# Mutational analysis of a minibinder against thioredoxin

Target, thioredoxin: ATMTLTDANFQQAIQGDKPVLVDFWAAWCGPCRMMAPVLEEFAEAHADKVTVAKLNVDENPETTSQFGIMSIPTLILFKGGRPVKQLIGYQPKEQLEAQLADVLQ

Starting binder: GDDVDEAVVDDLARELLAALRRRGRRRASPRRVREIARGAVRAGAPIAFRYYVRQLMQVKSPGARRLLRRQARKLSPARRRPIRRMIDLALGLD

Predicted starting complex, target first:
Amino acid sequence: ATMTLTDANFQQAIQGDKPVLVDFWAAWCGPCRMMAPVLEEFAEAHADKVTVAKLNVDENPETTSQFGIMSIPTLILFKGGRPVKQLIGYQPKEQLEAQLADVLQ
Amino acid sequence: GDDVDEAVVDDLARELLAALRRRGRRRASPRRVREIARGAVRAGAPIAFRYYVRQLMQVKSPGARRLLRRQARKLSPARRRPIRRMIDLALGLD
């Protein structure tokens, strides 16, 4: 299952030892909707290694602006509160797994 | 209004003008394009604006208007207006 992030809880959520993969999305974005089931599956498969979260850019302008998001979907991986990897655009399951393989080991 | 980031407005207007030129809309008014871009920024919709500009570059059929307008209904009413104006301009319906 994925966690919902907002401007209010974002900073707390990305702290800690466990990496947090954040999906920046919006309801009008077709590729974002296509990626949602991929992310749910990824979250369940790797729950012991990574927290998967989602942030709606229409509802959360402060965080969206802070990270300079200008296109969606965009995934940012956070470790220790800092962004360490960014994936722009739709990511099929196999590419998501390959791109994050070193974090999941 | 006076609180919009004009650099963002400039970037979005340039993207829309380029897209309109590629679609053969040579007579699109730069002033009108910038006005629409400013409206999108004021409405909090620069990401949506950029998304739909890129969609316009990809669609080539008469059905493109209906598809794009239907997708835009998923935006809040305030954000929808500048996006619909942009779609109509690009398709020659304004």
């Amino acid at each position: 299952a994925t966690m919902t992030l907002t401007d209010a809880n974002f900073q707390q959520a990305i702290q800690g030892d466990k990496p947090v993969l954040v999906d920046f999305w919006a309801a009008w974005c077709g590729p974002c909707r296509m990626m949602a089931p991929v992310l749910e599956e990824f979250a369940e498969a790797h729950a012991d290694k990574v927290t998967v979260a989602k942030l709606n850019v229409d509802e959360n302008p402060e965080t969206t602006s802070q990270f300079g998001i200008m296109s969606i979907p965009t995934l940012i991986l956070f470790k220790g509160g800092r962004p360490v990897k960014q994936l722009i655009g739709y990511q099929p399951k196999e590419q998501l797994e390959a791109q994050l393989a070193d974090v999941l080991q | 209004g006076d609180d919009v980031d004009e650099a963002v407005v400039d970037d979005l207007a340039r993207e829309l003008l380029a897209a309109l030129r590629r679609r053969g809309r040579r007579r699109a008014s730069p002033r009108r394009v910038r006005e629409i871009a400013r409206g999108a920024v004021r409405a909090g919709a620069p990401i949506a604006f950029r998304y739909y500009v890129r969609q316009l570059m990809q669609v080539k059929s008469p059905g493109a208007r209906r598809l794009l307008r239907r997708q835009a209904r998923k935006l809040s009413p305030a954000r929808r207006r500048p996006i619909r104006r942009m779609i109509d301009l690009a398709l020659g319906l304004d």

All structures described here were computed rather than measured, so every effect on binding should be read as a prediction.

## Binder helix 3 beside target W28 and M70

With A48Y, predicted binding weakened sharply relative to the starting design, which served as the reference until a better design replaced it. A48, in binder helix 3, rested against target W28, whereas the tyrosine design could not be placed on the target with confidence. A large ring probably did not fit the space that had held a methyl group, and alanine was retained.

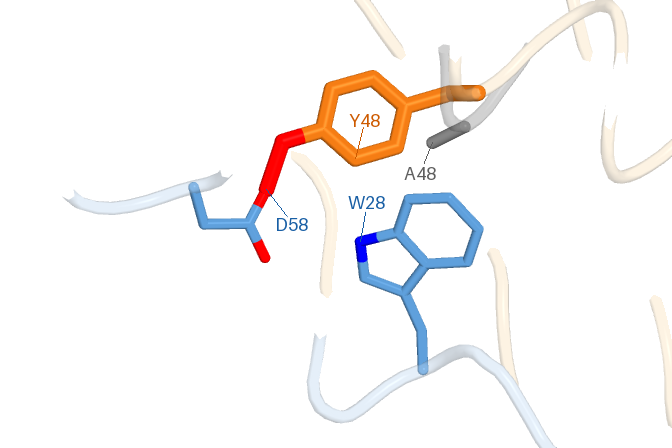
A48Y beside target W28 and D58, with the old side chain in gray, the new one in orange and target residues in blue. Here and below, any dashes link polar atoms that lie close in one sampled model; the description keeps to bonds found in a majority of the models.

Carrying R50I, the binder was predicted to bind less well than the reference. R50, also in helix 3, lay against target M70, and its replacement left no reliable model of the complex. Although isoleucine is hydrophobic, its short, branched side chain may have been a poor substitute for the long, flexible stem of arginine.

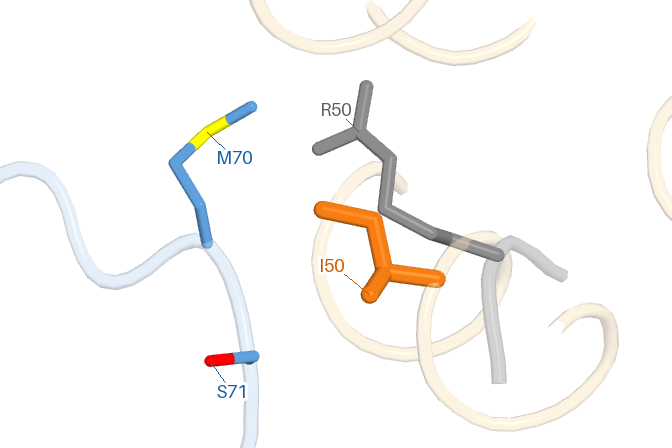
R50I with target M70 and S71.

What R50H did to predicted binding was weaken it. The binding mode was again uncertain, so no new contacts could be assigned. Both replacements gave up the reach and full positive charge of arginine, and either property might have mattered near target M70. The binder kept R50.

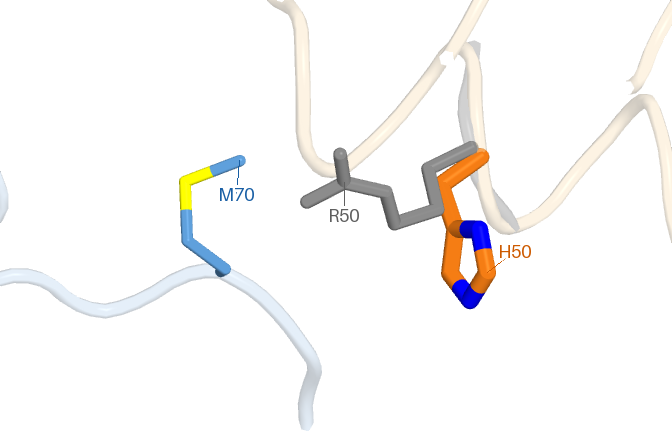
R50H next to target M70.

## Binder helices 4 and 5 near target W28, R33 and D58

When Q71D was made, modelled recognition of the target improved greatly. Q71, in binder helix 4, had only grazed target W28, but the aspartate settled against that ring and formed a salt bridge with target R33. Binder Y51 also gained contact with target C29. Pairing a carboxylate with the arginine probably drove the gain, particularly as the positively charged binder K74 lay near the same residue. This design became the reference.

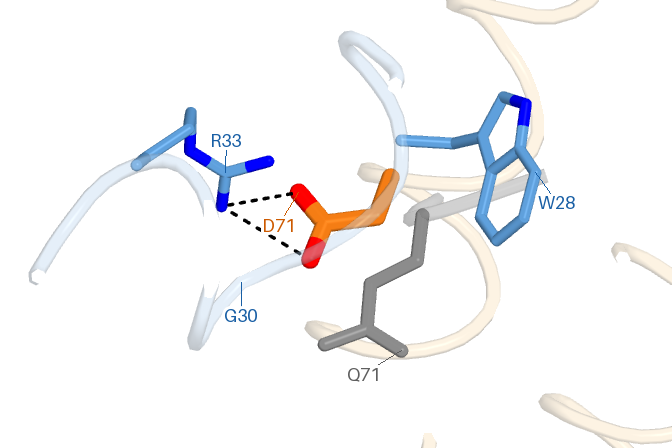
Q71D among target W28, G30 and R33.

Variant L68A, assessed against the target, showed a loss in predicted affinity and was set aside. Neither leucine nor alanine at this helix 4 position made a lasting contact with thioredoxin, so the contacts did not explain the result. The leucine may have supported the binder's own fold.

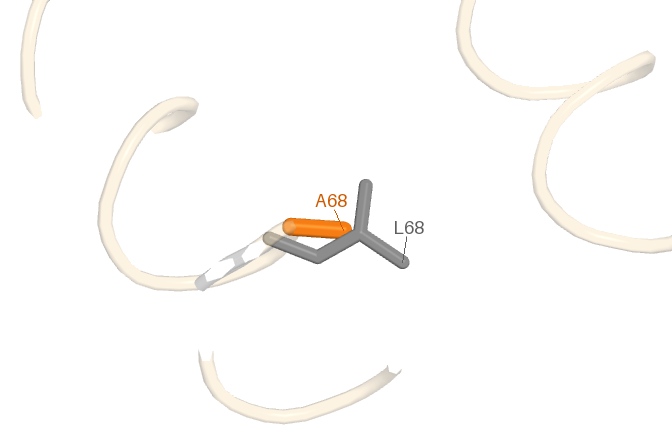
L68A, with no target residue near enough to be drawn.

The mutation L67Q was made in binder helix 4, and the predicted outcome for binding was an improvement. The leucine had made no consistent contact with the target, while the glutamine brushed target R33. A polar amide may have suited this charged neighbourhood better, although so light a contact offered only a partial explanation. L67Q joined Q71D in the reference.

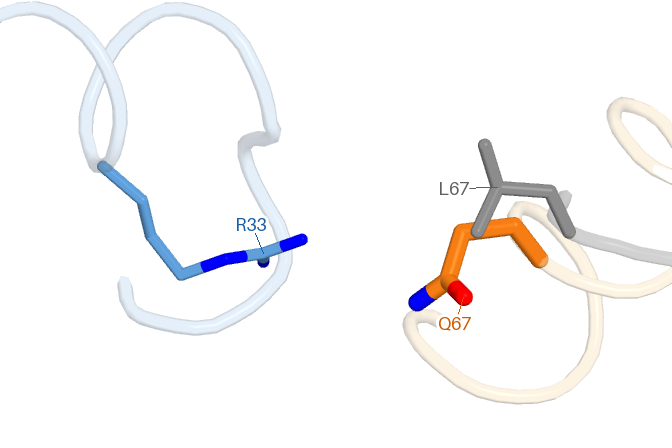
L67Q near target R33.

With R79L, computed binding fell steeply. In the reference, R79 of binder helix 5 formed a salt bridge with target D58 and a hydrogen bond to its backbone. Leucine could form neither and made only glancing contact with that aspartate, while the hydrogen bond from binder R50 to the backbone of target M70 also disappeared. R79 thus appeared to be a polar anchor that steadied other parts of the interface, and it was kept.

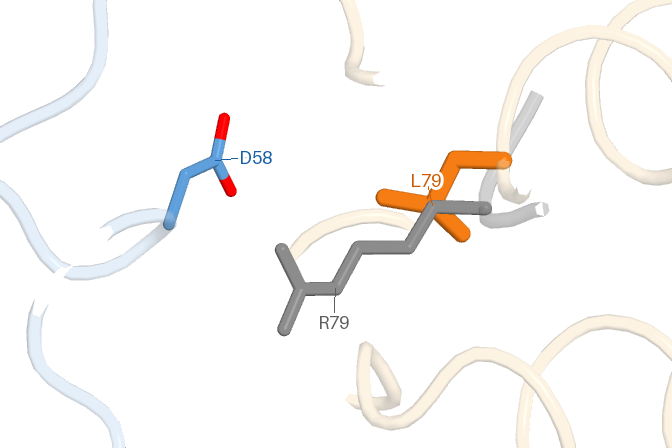
R79L alongside target D58.

Carrying K74M, the binder was essentially level with the reference in predicted binding. Methionine at this helix 4 position preserved the lysine's contacts with target A27 and W28 and removed a positive charge from the vicinity of target R33. The result suggested that the nonpolar part of the side chain did the useful work and that the like charges carried little net cost. The mutation was not carried forward.

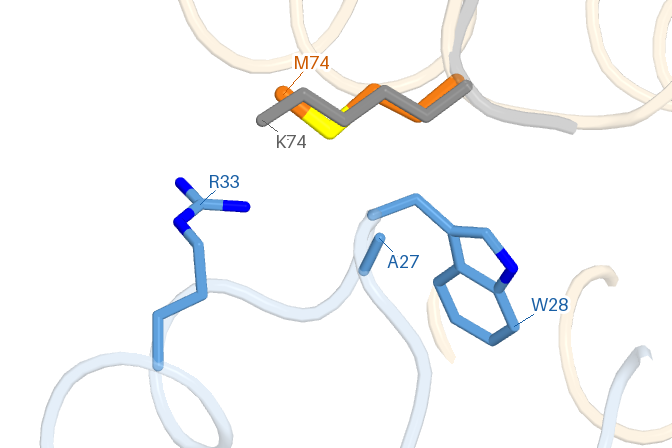
K74M with target A27, W28 and R33.

## The target surface around W28, P31 and I72

What Y52W did to modelled binding was strengthen it. Y52, in binder helix 3, had scarcely reached target W28, whereas tryptophan made steady contact with it. The larger ring system probably closed a gap and covered more of the target's aromatic surface. The reference became Y52W/L67Q/Q71D.

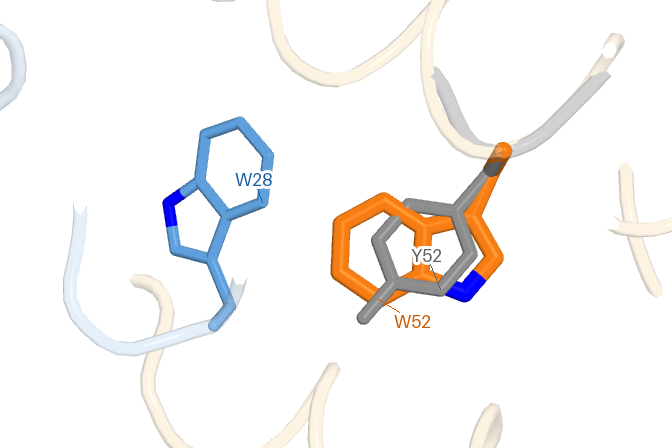
Y52W beside target W28.

When Y51W was made at the adjacent position, predicted recognition of the target deteriorated severely. Binder Y51 had lain against target W28, C29 and P31 and formed a hydrogen bond to the backbone of target G30. Tryptophan kept the packing but not the hydrogen bond. Elsewhere, binder I47 lost contact with target S71, and binder R79 gained packing against target D58. These shifts suggested that the bulkier ring had disturbed the seating of the binder, and tyrosine was retained.

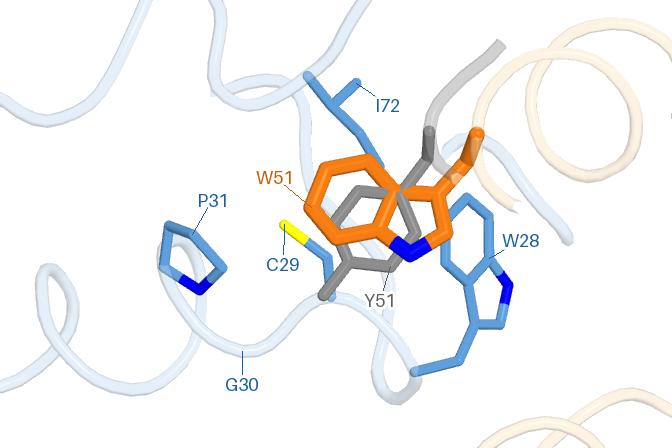
Y51W amid target W28, C29, G30, P31 and I72.

Variant I47F, modelled against the target, showed a large loss in predicted affinity. I47, in binder helix 3, nestled into a mostly hydrophobic patch formed by target loop residues V57, I69, M70, S71 and I72. With phenylalanine, no dependable arrangement of the complex emerged. Because both side chains are nonpolar, size and shape were the likely cause, and the reference kept isoleucine.

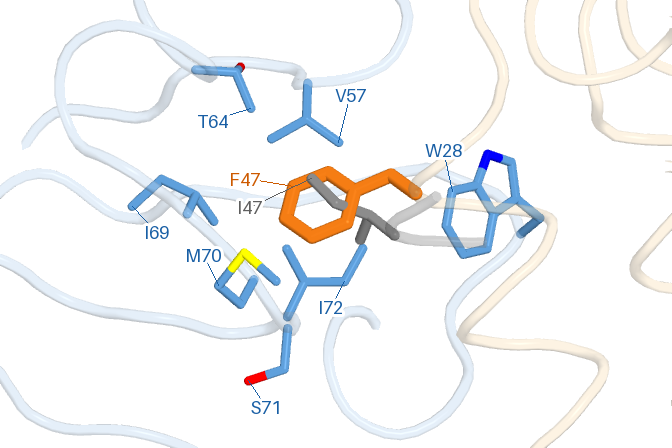
I47F with target W28, V57, T64 and I69 through I72.

The mutation D71Q restored the binder's original glutamine, and the predicted outcome for binding was a steep decline. The salt bridge with target R33 vanished, leaving only faint contact with that residue and target W28. Binder Y51 lost contact with target P31, as did binder K74 with target A27, although binder R79 gained packing against target D58. The aspartate therefore still seemed important with L67Q and Y52W present, and it stayed.

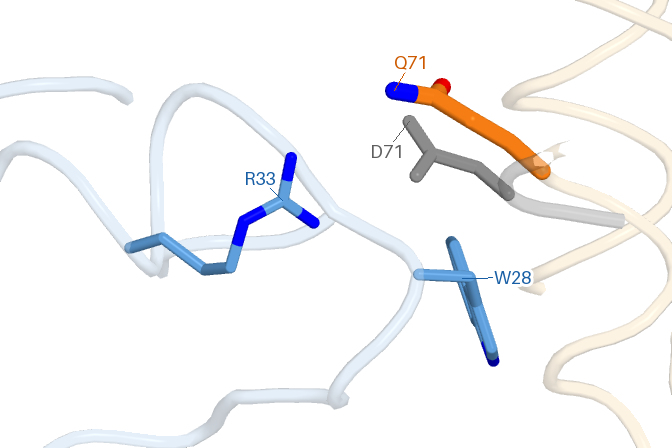
D71Q near target W28 and R33.

With Y51I, binding was predicted to weaken greatly, and the mutation was discarded. The binder no longer took up a well-defined position on thioredoxin. A short, branched side chain presumably could not span target W28, C29 and P31 as the flat tyrosine ring had, and it offered no hydrogen bond to target G30.

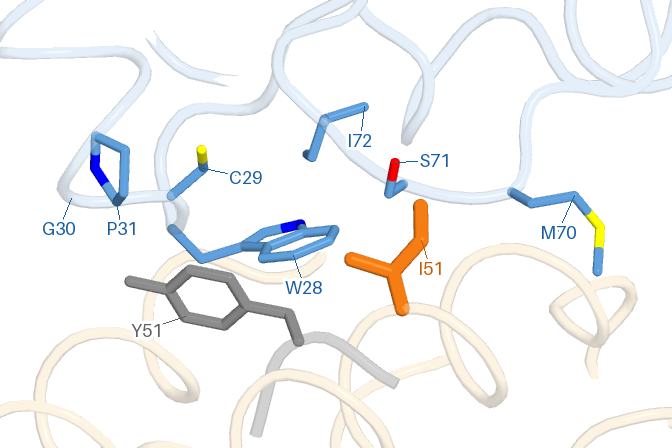
Y51I with target W28 through P31 and M70 through I72.

Carrying Y51F, the binder was about unchanged in predicted binding relative to the reference. Phenylalanine maintained contact with target W28, C29 and P31 while giving up the hydrogen bond to target G30. That bond thus appeared dispensable, which pointed to size and shape as the reason tryptophan and isoleucine had fared poorly here. In the absence of a gain, binder Y51 was retained.

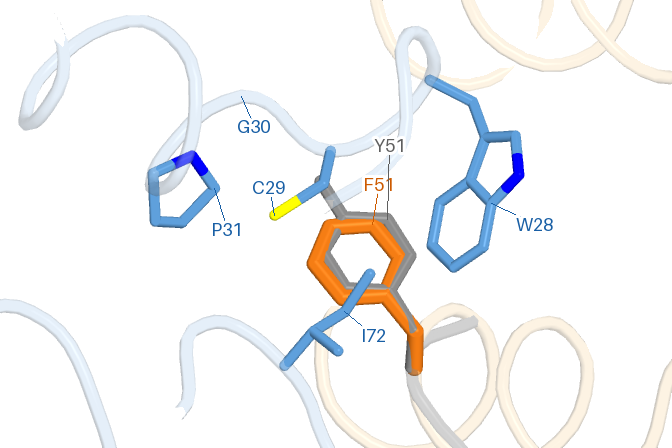
Y51F amid target W28, C29, G30, P31 and I72.

## The target surface around M70 and R33

What V8F did to computed binding was leave it much as it was. V8, in binder helix 1, had no persistent contact with the target, whereas phenylalanine reached target M70. Binder R79 also gained packing against target D58. The new contact with the methionine may have added little because binder I47 and R50 already engaged it. The reference kept valine.

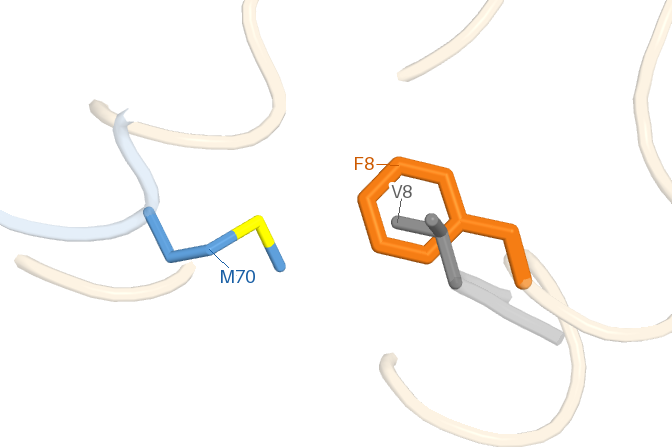
V8F next to target M70.

When I47D was made, modelled recognition of the target deteriorated sharply. The complex could not be modelled with confidence, and the mutation was rejected. Aspartate removed the hydrocarbon surface that had met target V57 and I69 through I72, and burying a charge in that largely nonpolar patch would probably have been costly.

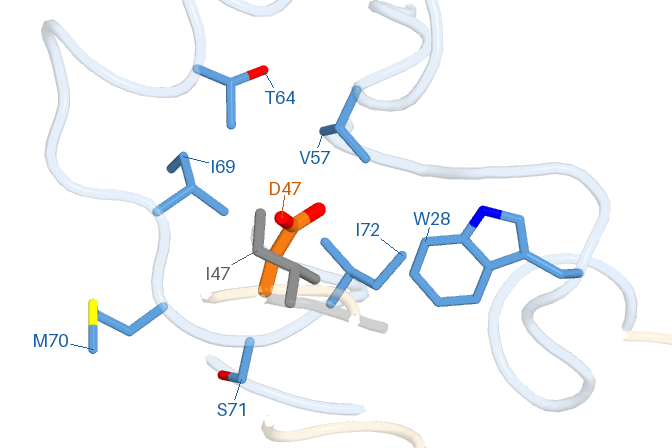
I47D with target W28, V57, T64 and I69 through I72.

Variant D71V, evaluated against the target, gave a loss in predicted affinity and was not adopted. Valine stayed in contact with target W28 but could not form the salt bridge with target R33. Binder Y51 lost contact with target P31, while binder R79 gained packing against target D58. The decline was smaller than with glutamine, consistent with packing and charge pairing both contributing at this position.

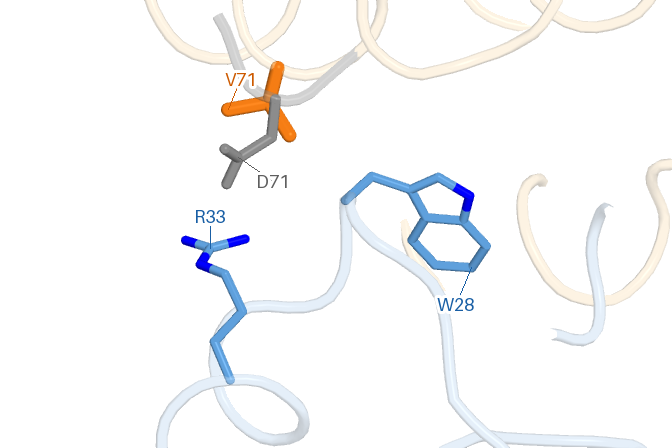
D71V beside target W28 and R33.

The mutation I47Y was made in the binder, and the predicted outcome for binding was a large decline. Tyrosine kept contact with target V57, M70 and S71, reached target W28 and T64, and formed hydrogen bonds to target D58 and the backbone of target V57. However, it no longer touched target I69 or I72. Binder Y51 also lost its packing against target P31, as did binder D71 against target W28, although binder R79 gained packing against target D58. The new interactions apparently could not offset a poorer fit in the hydrophobic patch, and isoleucine remained.

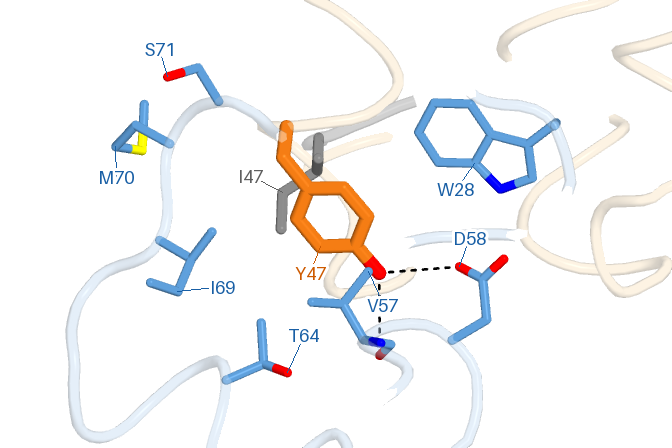
I47Y among target W28, V57, D58, T64, I69, M70 and S71.

## The interface as a whole

The best design overall was Y52W/L67Q/Q71D, which was predicted to bind far better than the starting binder and had a confidently modelled interface.

Final binder: GDDVDEAVVDDLARELLAALRRRGRRRASPRRVREIARGAVRAGAPIAFRYWVRQLMQVKSPGARRQLRRDARKLSPARRRPIRRMIDLALGLD

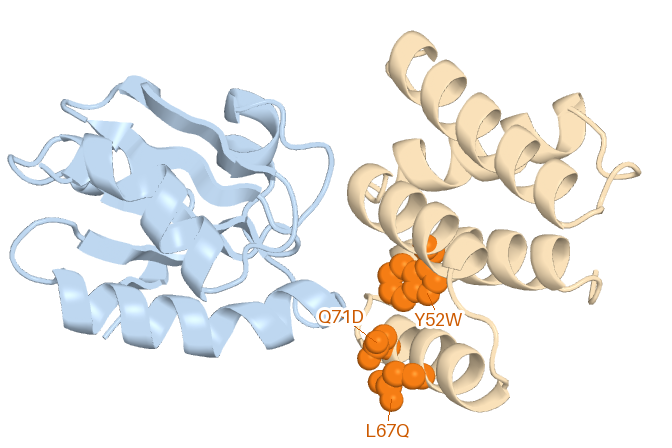
The final complex, with the target in pale blue, the binder in pale orange and the side chains of Y52W/L67Q/Q71D as orange spheres.

The predictions favored a binder that surrounded target W28 and fitted closely into the neighbouring hydrophobic patch, with binder helix 3 supplying much of the contact. Position 47 called for a branched aliphatic side chain against target V57 and I69 through I72, where isoleucine far outperformed every replacement tried. Position 51 called for a single aromatic ring, either tyrosine or phenylalanine, over target W28, C29 and P31. Target W28 was best served by a small alanine at binder position 48 and a large tryptophan at 52, with further contact from binder L75 and either lysine or methionine at 74.

Around this core, the predictions favored complementary charges: aspartate at binder position 71 for target R33, and arginine at 79 for target D58. They also preferred arginine at 50 along target M70, polar glutamine at 67 and leucine at 68, even though the last made no steady contact with the target. The changes to avoid, on these predictions, were an aromatic or acidic residue at binder position 47, a bulky ring at 48, a larger ring or branched aliphatic residue at 51, and the removal of either salt bridge.